Client: The target is Phage ABA sandwich domain-containing protein, from Pseudomonas.

Target sequence: MDDREMLYLAAEAAGLRCNGHYPDKNGYVCLSSHTFSSGYFSPLDFNTGHALILQARLGISIDMNVVTERGFQTGWVQAYHDDGRACEDVTGGRAESAICRAIVRAAAAIREARP

Starting minibinder: MDIKKELDELRDRIWEVRKAGSDNAIEQYEAIIKRAYELIEITKKADISDTQKKLNIGSANQHIAKAEAGIAKLRAQ

Structure prediction before any mutation:
Amino acid sequence: MDDREMLYLAAEAAGLRCNGHYPDKNGYVCLSSHTFSSGYFSPLDFNTGHALILQARLGISIDMNVVTERGFQTGWVQAYHDDGRACEDVTGGRAESAICRAIVRAAAAIREARP
Amino acid sequence: MDIKKELDELRDRIWEVRKAGSDNAIEQYEAIIKRAYELIEITKKADISDTQKKLNIGSANQHIAKAEAGIAKLRAQ
Repeated sequence: MDDREMLYLAAEAAGLRCNGHYPDKNGYVCLSSHTFSSGYFSPLDFNTGHALILQARLGISIDMNVVTERGFQTGWVQAYHDDGRACEDVTGGRAESAICRAIVRAAAAIREARP
Repeated sequence: MDIKKELDELRDRIWEVRKAGSDNAIEQYEAIIKRAYELIEITKKADISDTQKKLNIGSANQHIAKAEAGIAKLRAQ
């Protein structure tokens, strides 16, 4: 599953309207939405807080096991729900991006599990 | 032996046990707990970094706690 399809499914799982705009080359879905001031849904960007909106709307839980050493984080994150789950490794980077991606992937999995 | 891989498989099995709701769920949780304790002991003896030991033991302890909570919930029914 590429990021465009993943983002579209995650938006659908959360009841966000997709207006058919094509995502840019970075894989974000461009939505016409009153939920976001910019009109864009960018949950992979941890600075937007949009992954938290997905988490809250869908009731997604987070488990993590991360160690920080010299400013770098290593470990894993799991985002889970009865209808979908995703795990991301944190490989010497920052856990924030892994958390966002796990939430988005879990949301996409929830959508795929629903007819 | 890839201790991280085994620990990740235990995390995945906890999800599967919870989702399936099988009649032998408690037995499956107990097997996960037993293996997690074995992986802690293997980690302590392994020639790996202190950081990797901390990650492995942290993962194993989380799996034990999750599986124990699953057992407790089923026994309260």

Consultant: Every structure and outcome here is computed by a predictive model, not measured in an experiment.

Client: What does changing the binder with Leu55Gln/Ser59Tyr do?

Consultant: It is predicted to weaken binding greatly. On the binder's third helix, Leu55 rests against target Val67 and Thr74, while Ser59 hydrogen-bonds to target Asn65 and Trp76. The variant cannot be placed reliably. Lost hydrophobic packing or crowding by tyrosine could be responsible.

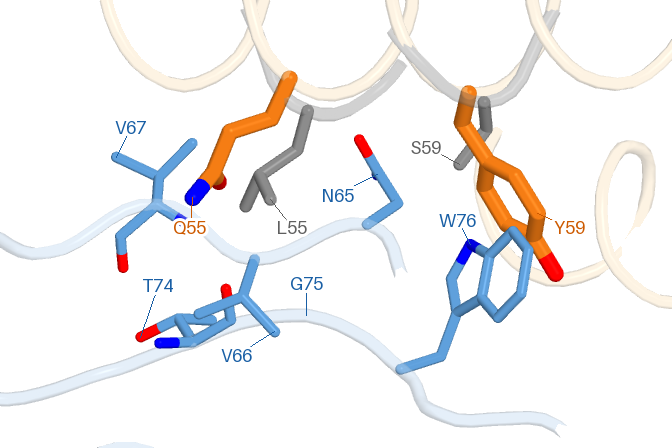
Leu55Gln/Ser59Tyr is laid onto the earlier pose, with old side chains gray, new ones orange, and target residues, including Asn65, Val67 and Trp76, blue. The close-ups each come from a single predicted structure, whose polar contacts are dashed; the description keeps to bonds found in a majority of the models.

Client: And Thr51Asn/Leu55His?

Consultant: That scores far below the starting design, which remains the incumbent. Thr51 originally hydrogen-bonds to target Glu69, but the variant has no dependable pose to compare. Again, a more polar residue at 55 may suit target Val67 poorly.

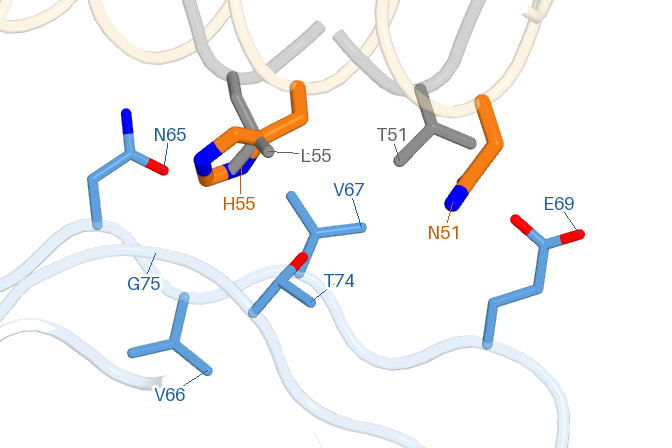
Thr51Asn/Leu55His appears beside target Val67, Glu69 and Thr74.

Client: What about Trp15Tyr/His63Phe?

Consultant: This is expected to enhance affinity and becomes the incumbent. On the first helix, Trp15 lay against target His81, Asp82, Gly84 and Arg85; Tyr15 instead meets target Tyr80 and Arg85 and hydrogen-bonds to the His81 backbone. Phe63, like histidine, touches target Trp76, perhaps offering it a better nonpolar partner. Binder Leu55 also gains packing, while binder Lys66 trades a hydrogen bond to target Tyr80 for packing against target Asp63. Neither change can take sole credit.

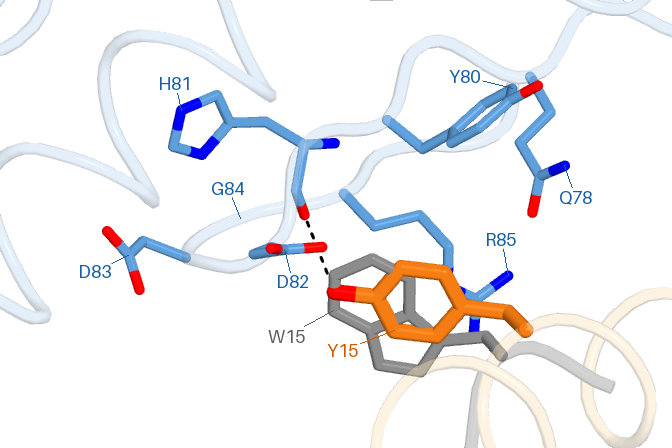
Trp15Tyr is shown with target Tyr80, His81, Asp82 and Arg85.

Client: How does Leu55Met/Phe63Glu fare?

Consultant: By the model, it is much less likely to bind. The incumbent's Leu55 nestles among target Asn65, Val67, Thr74 and Gly75, whereas the variant finds no convincing arrangement. Flexible methionine may fit less snugly, and charged glutamate seems a poor replacement for a ring against target Trp76.

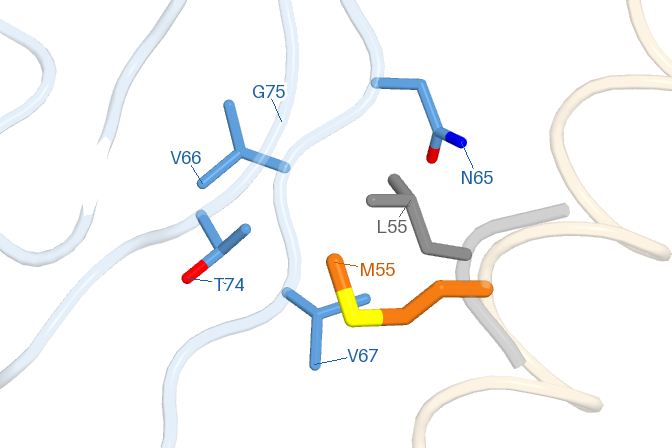
Leu55Met is overlaid on the earlier pose near target Asn65, Val67 and Thr74.

Client: What happens with Asp12Glu/Lys66Arg?

Consultant: Predicted binding weakens sharply. Asp12 and Lys66 form salt bridges with target Arg85 and Asp63, respectively. Both charges are preserved, yet no trustworthy complex emerges, suggesting that side-chain length or shape matters at one or both sites.

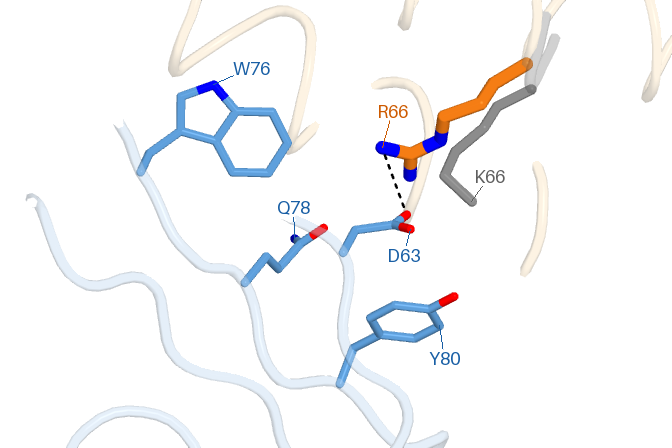
Lys66Arg is drawn with target Asp63, Trp76, Gln78 and Tyr80.

Client: And Gln62Met/Phe63Trp?

Consultant: It scores far below the incumbent. Met62 lies against target Asp63 and Trp76 but loses glutamine's hydrogen bond to the target Met64 backbone. Trp63 still meets target Trp76. Elsewhere, binder Leu55 exchanges target Gly75 for Val66, and binder Lys66 regains its bond to target Tyr80. The larger ring may nudge the helix, but these shifts don't clearly explain so large a drop.

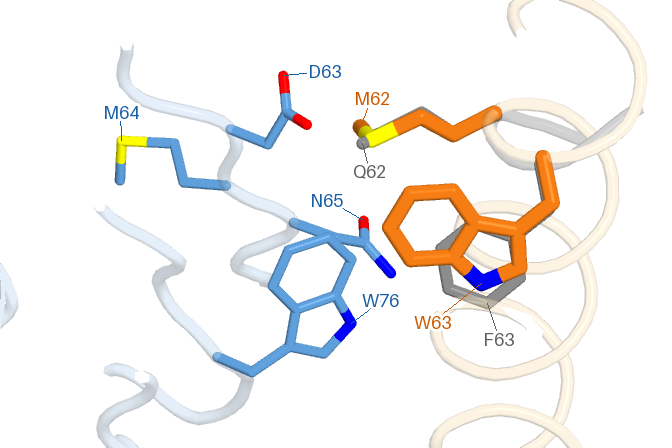
Gln62Met/Phe63Trp appears with target Asp63, Met64 and Trp76.

Client: What does Thr51Val/Gln52Tyr do?

Consultant: The pair is predicted to strengthen binding and is carried forward. Val51 gives up threonine's hydrogen bond to target Glu69 while staying against target Val67 and Glu69. Gln52 had no consistent partner, but Tyr52 reaches target Thr74. Together they plausibly extend the nonpolar patch around binder Leu55.

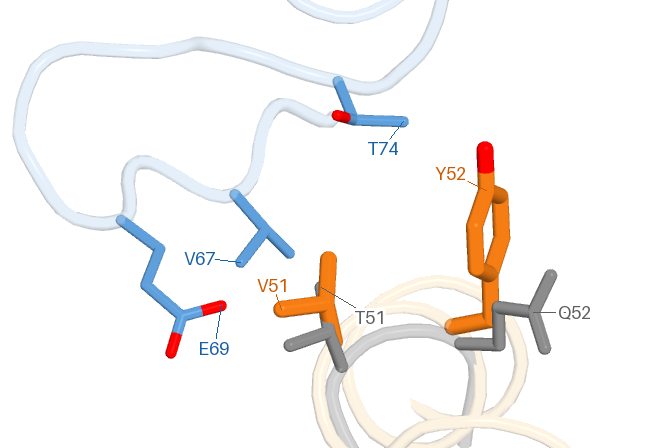
Thr51Val/Gln52Tyr is shown beside target Val67, Glu69 and Thr74.

Client: How about Ser59Thr/Gln62Leu?

Consultant: Expected affinity is about the same, so the incumbent stays. Threonine retains a hydroxyl and the hydrogen bonds to target Asn65 and Trp76, adding packing against that tryptophan. Leu62 still touches the same ring but loses the bond to target Met64. That bond is either dispensable or offset here.

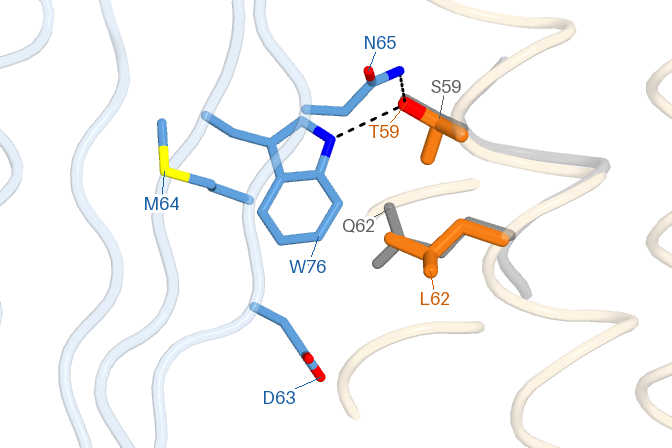
Ser59Thr/Gln62Leu is drawn with target Met64, Asn65 and Trp76.

Client: And Val51Leu/Phe63Tyr?

Consultant: This trial scores below the incumbent. Leu51 keeps target Glu69 but leaves Val67 for Thr74, while Tyr63 remains against target Trp76. The longer leucine may fit less well, or the added hydroxyl may be unwelcome.

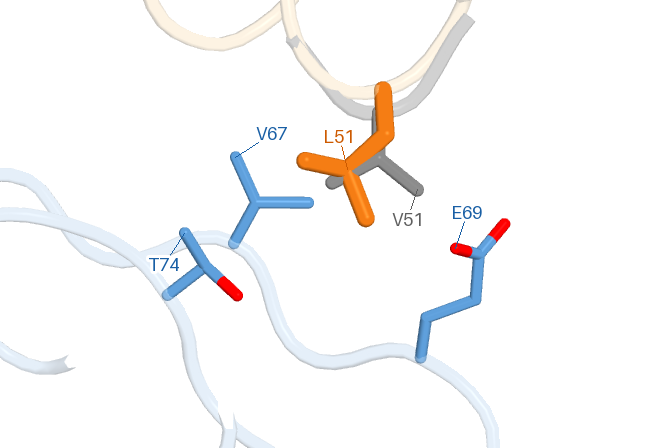
Val51Leu appears near target Val67, Glu69 and Thr74.

Client: What comes of Tyr15Ala/Arg18Lys?

Consultant: It is expected to reduce affinity severely, and the binder's placement becomes uncertain. Alanine cannot reproduce tyrosine's ring packing or its hydrogen bond to target His81. Lysine stays positive but may not match Arg18's salt bridge with target Asp82.

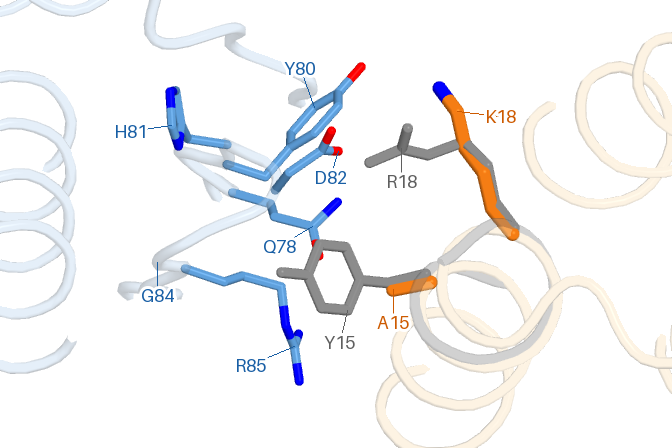
Tyr15Ala/Arg18Lys is laid onto the earlier pose beside target Tyr80, His81, Asp82 and Arg85.

Client: What about Asp12Ser/Lys19Ser?

Consultant: The model makes binding far less likely, with no clear pose. In the incumbent, Asp12 pairs with target Arg85, and Lys19 hydrogen-bonds to the target Asp82 backbone. Serines probably lack the charge and reach for those jobs.

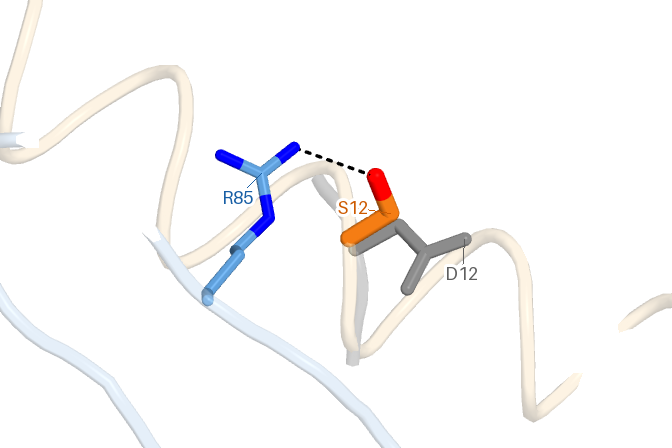
Asp12Ser is shown with target Arg85.

Client: And Arg11Met/Leu55Glu?

Consultant: Predicted affinity falls steeply. Arg11 lies across target Trp76, Gln78 and Cys87, though close to the similarly charged Arg85. Methionine would remove that repulsion, yet the variant has no reliable placement. Losing arginine's packing or putting a charge against target Val67 may outweigh any relief.

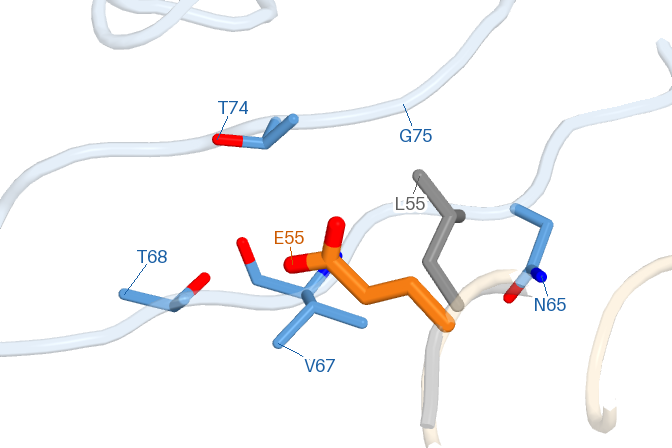
Leu55Glu is overlaid on the earlier pose near target Asn65, Val67 and Thr74.

Client: How does Asp12Gly/Leu55Met do?

Consultant: It scores far below the incumbent, and the binder sits differently. Gly12 has no lasting contact in place of the salt bridge, and Met55 meets target Tyr8 and Tyr22 instead of the Val67 patch. Weakened anchors on both helices could explain the move.

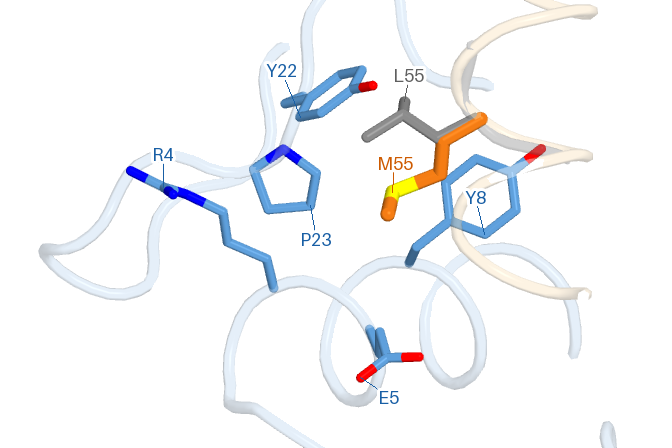
Leu55Met appears near target Tyr8 and Tyr22, with the old binder laid onto the new pose.

Client: What does Phe63Glu/Lys66Arg give?

Consultant: A large expected loss of affinity, with no well-defined complex. Glutamate removes the aromatic partner of target Trp76, and arginine may fit target Asp63 less well than lysine. Each change has featured in an earlier large drop, but never alone.

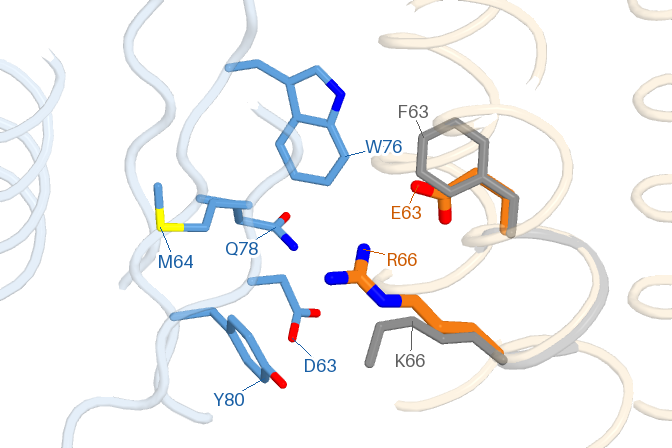
Phe63Glu/Lys66Arg is laid onto the earlier pose beside target Asp63, Trp76 and Tyr80.

Client: And Ser59Ala/Phe63Tyr?

Consultant: This is predicted to weaken binding greatly, leaving the pose unresolved. Alanine lacks the hydroxyl that bonds to target Asn65 and Trp76. Since Tyr63 kept its contact with that tryptophan in an earlier trial, suspicion falls on Ser59Ala.

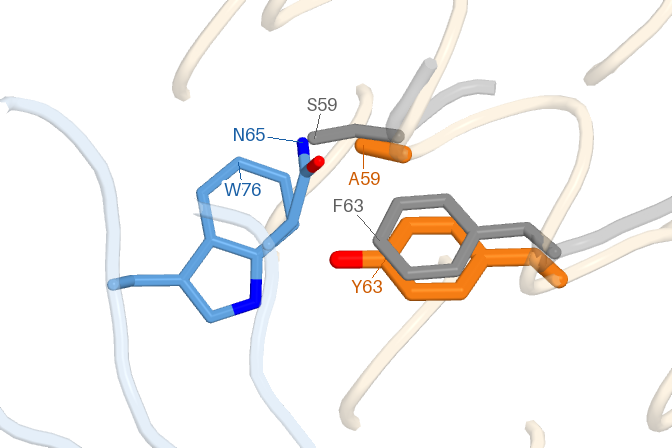
Ser59Ala/Phe63Tyr is drawn with target Asn65 and Trp76.

Client: What about Arg18Ile/Ser59Ala?

Consultant: By the model, it is much less likely to bind, and no credible arrangement appears. Isoleucine cannot form Arg18's salt bridge with target Asp82, and the hydroxyl at binder position 59 is missing again. Either loss could matter.

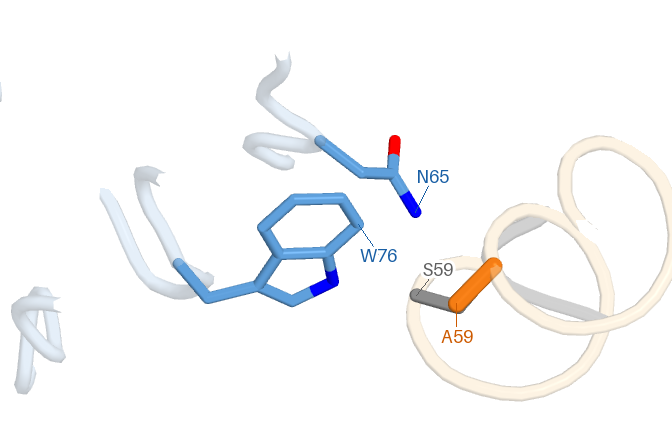
Ser59Ala is overlaid on the earlier pose near target Asn65 and Trp76.

Client: Which design comes out best?

Consultant: The one carrying Trp15Tyr/Thr51Val/Gln52Tyr/His63Phe. It scores far above the start, with a confidently predicted interface.

Its sequence: MDIKKELDELRDRIYEVRKAGSDNAIEQYEAIIKRAYELIEITKKADISDVYKKLNIGSANQFIAKAEAGIAKLRAQ

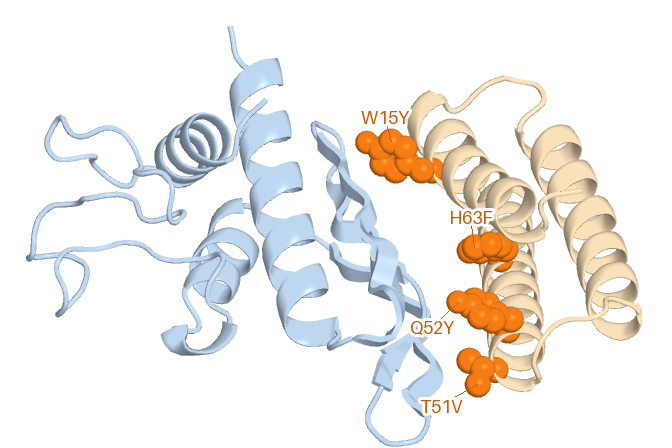
The whole complex shows the target in pale blue, the binder in pale orange, and side chains changed from the start as orange spheres.

Client: So what does this target want from a binder?

Consultant: The predictions favor nonpolar packing against the target's strands, supported by well-placed polar groups, although paired changes leave individual contributions uncertain. On the binder's third helix, that means compact Val51, aromatic Tyr52 and hydrophobic Leu55 over target Val67 and Thr74. Position 59 suits a small hydroxyl-bearing residue, serine or threonine, bonding to target Asn65 and Trp76. Phenylalanine is favored at 63 against that tryptophan, and lysine at 66 opposite target Asp63. Position 62 accepts glutamine or, alongside Thr59, leucine.

On the first helix, the favored design has Tyr15 bonding to the target His81 backbone, Arg11 lying across target Trp76, acidic Asp12 facing target Arg85, and basic Arg18 and Lys19 reaching target Asp82.

The predictions argue against polar residues or methionine at binder position 55, alanine or tyrosine at 59, glutamate or larger rings at 63, and trimming the first helix's contacting side chains. Even swaps that preserve a salt bridge's charge deserve caution.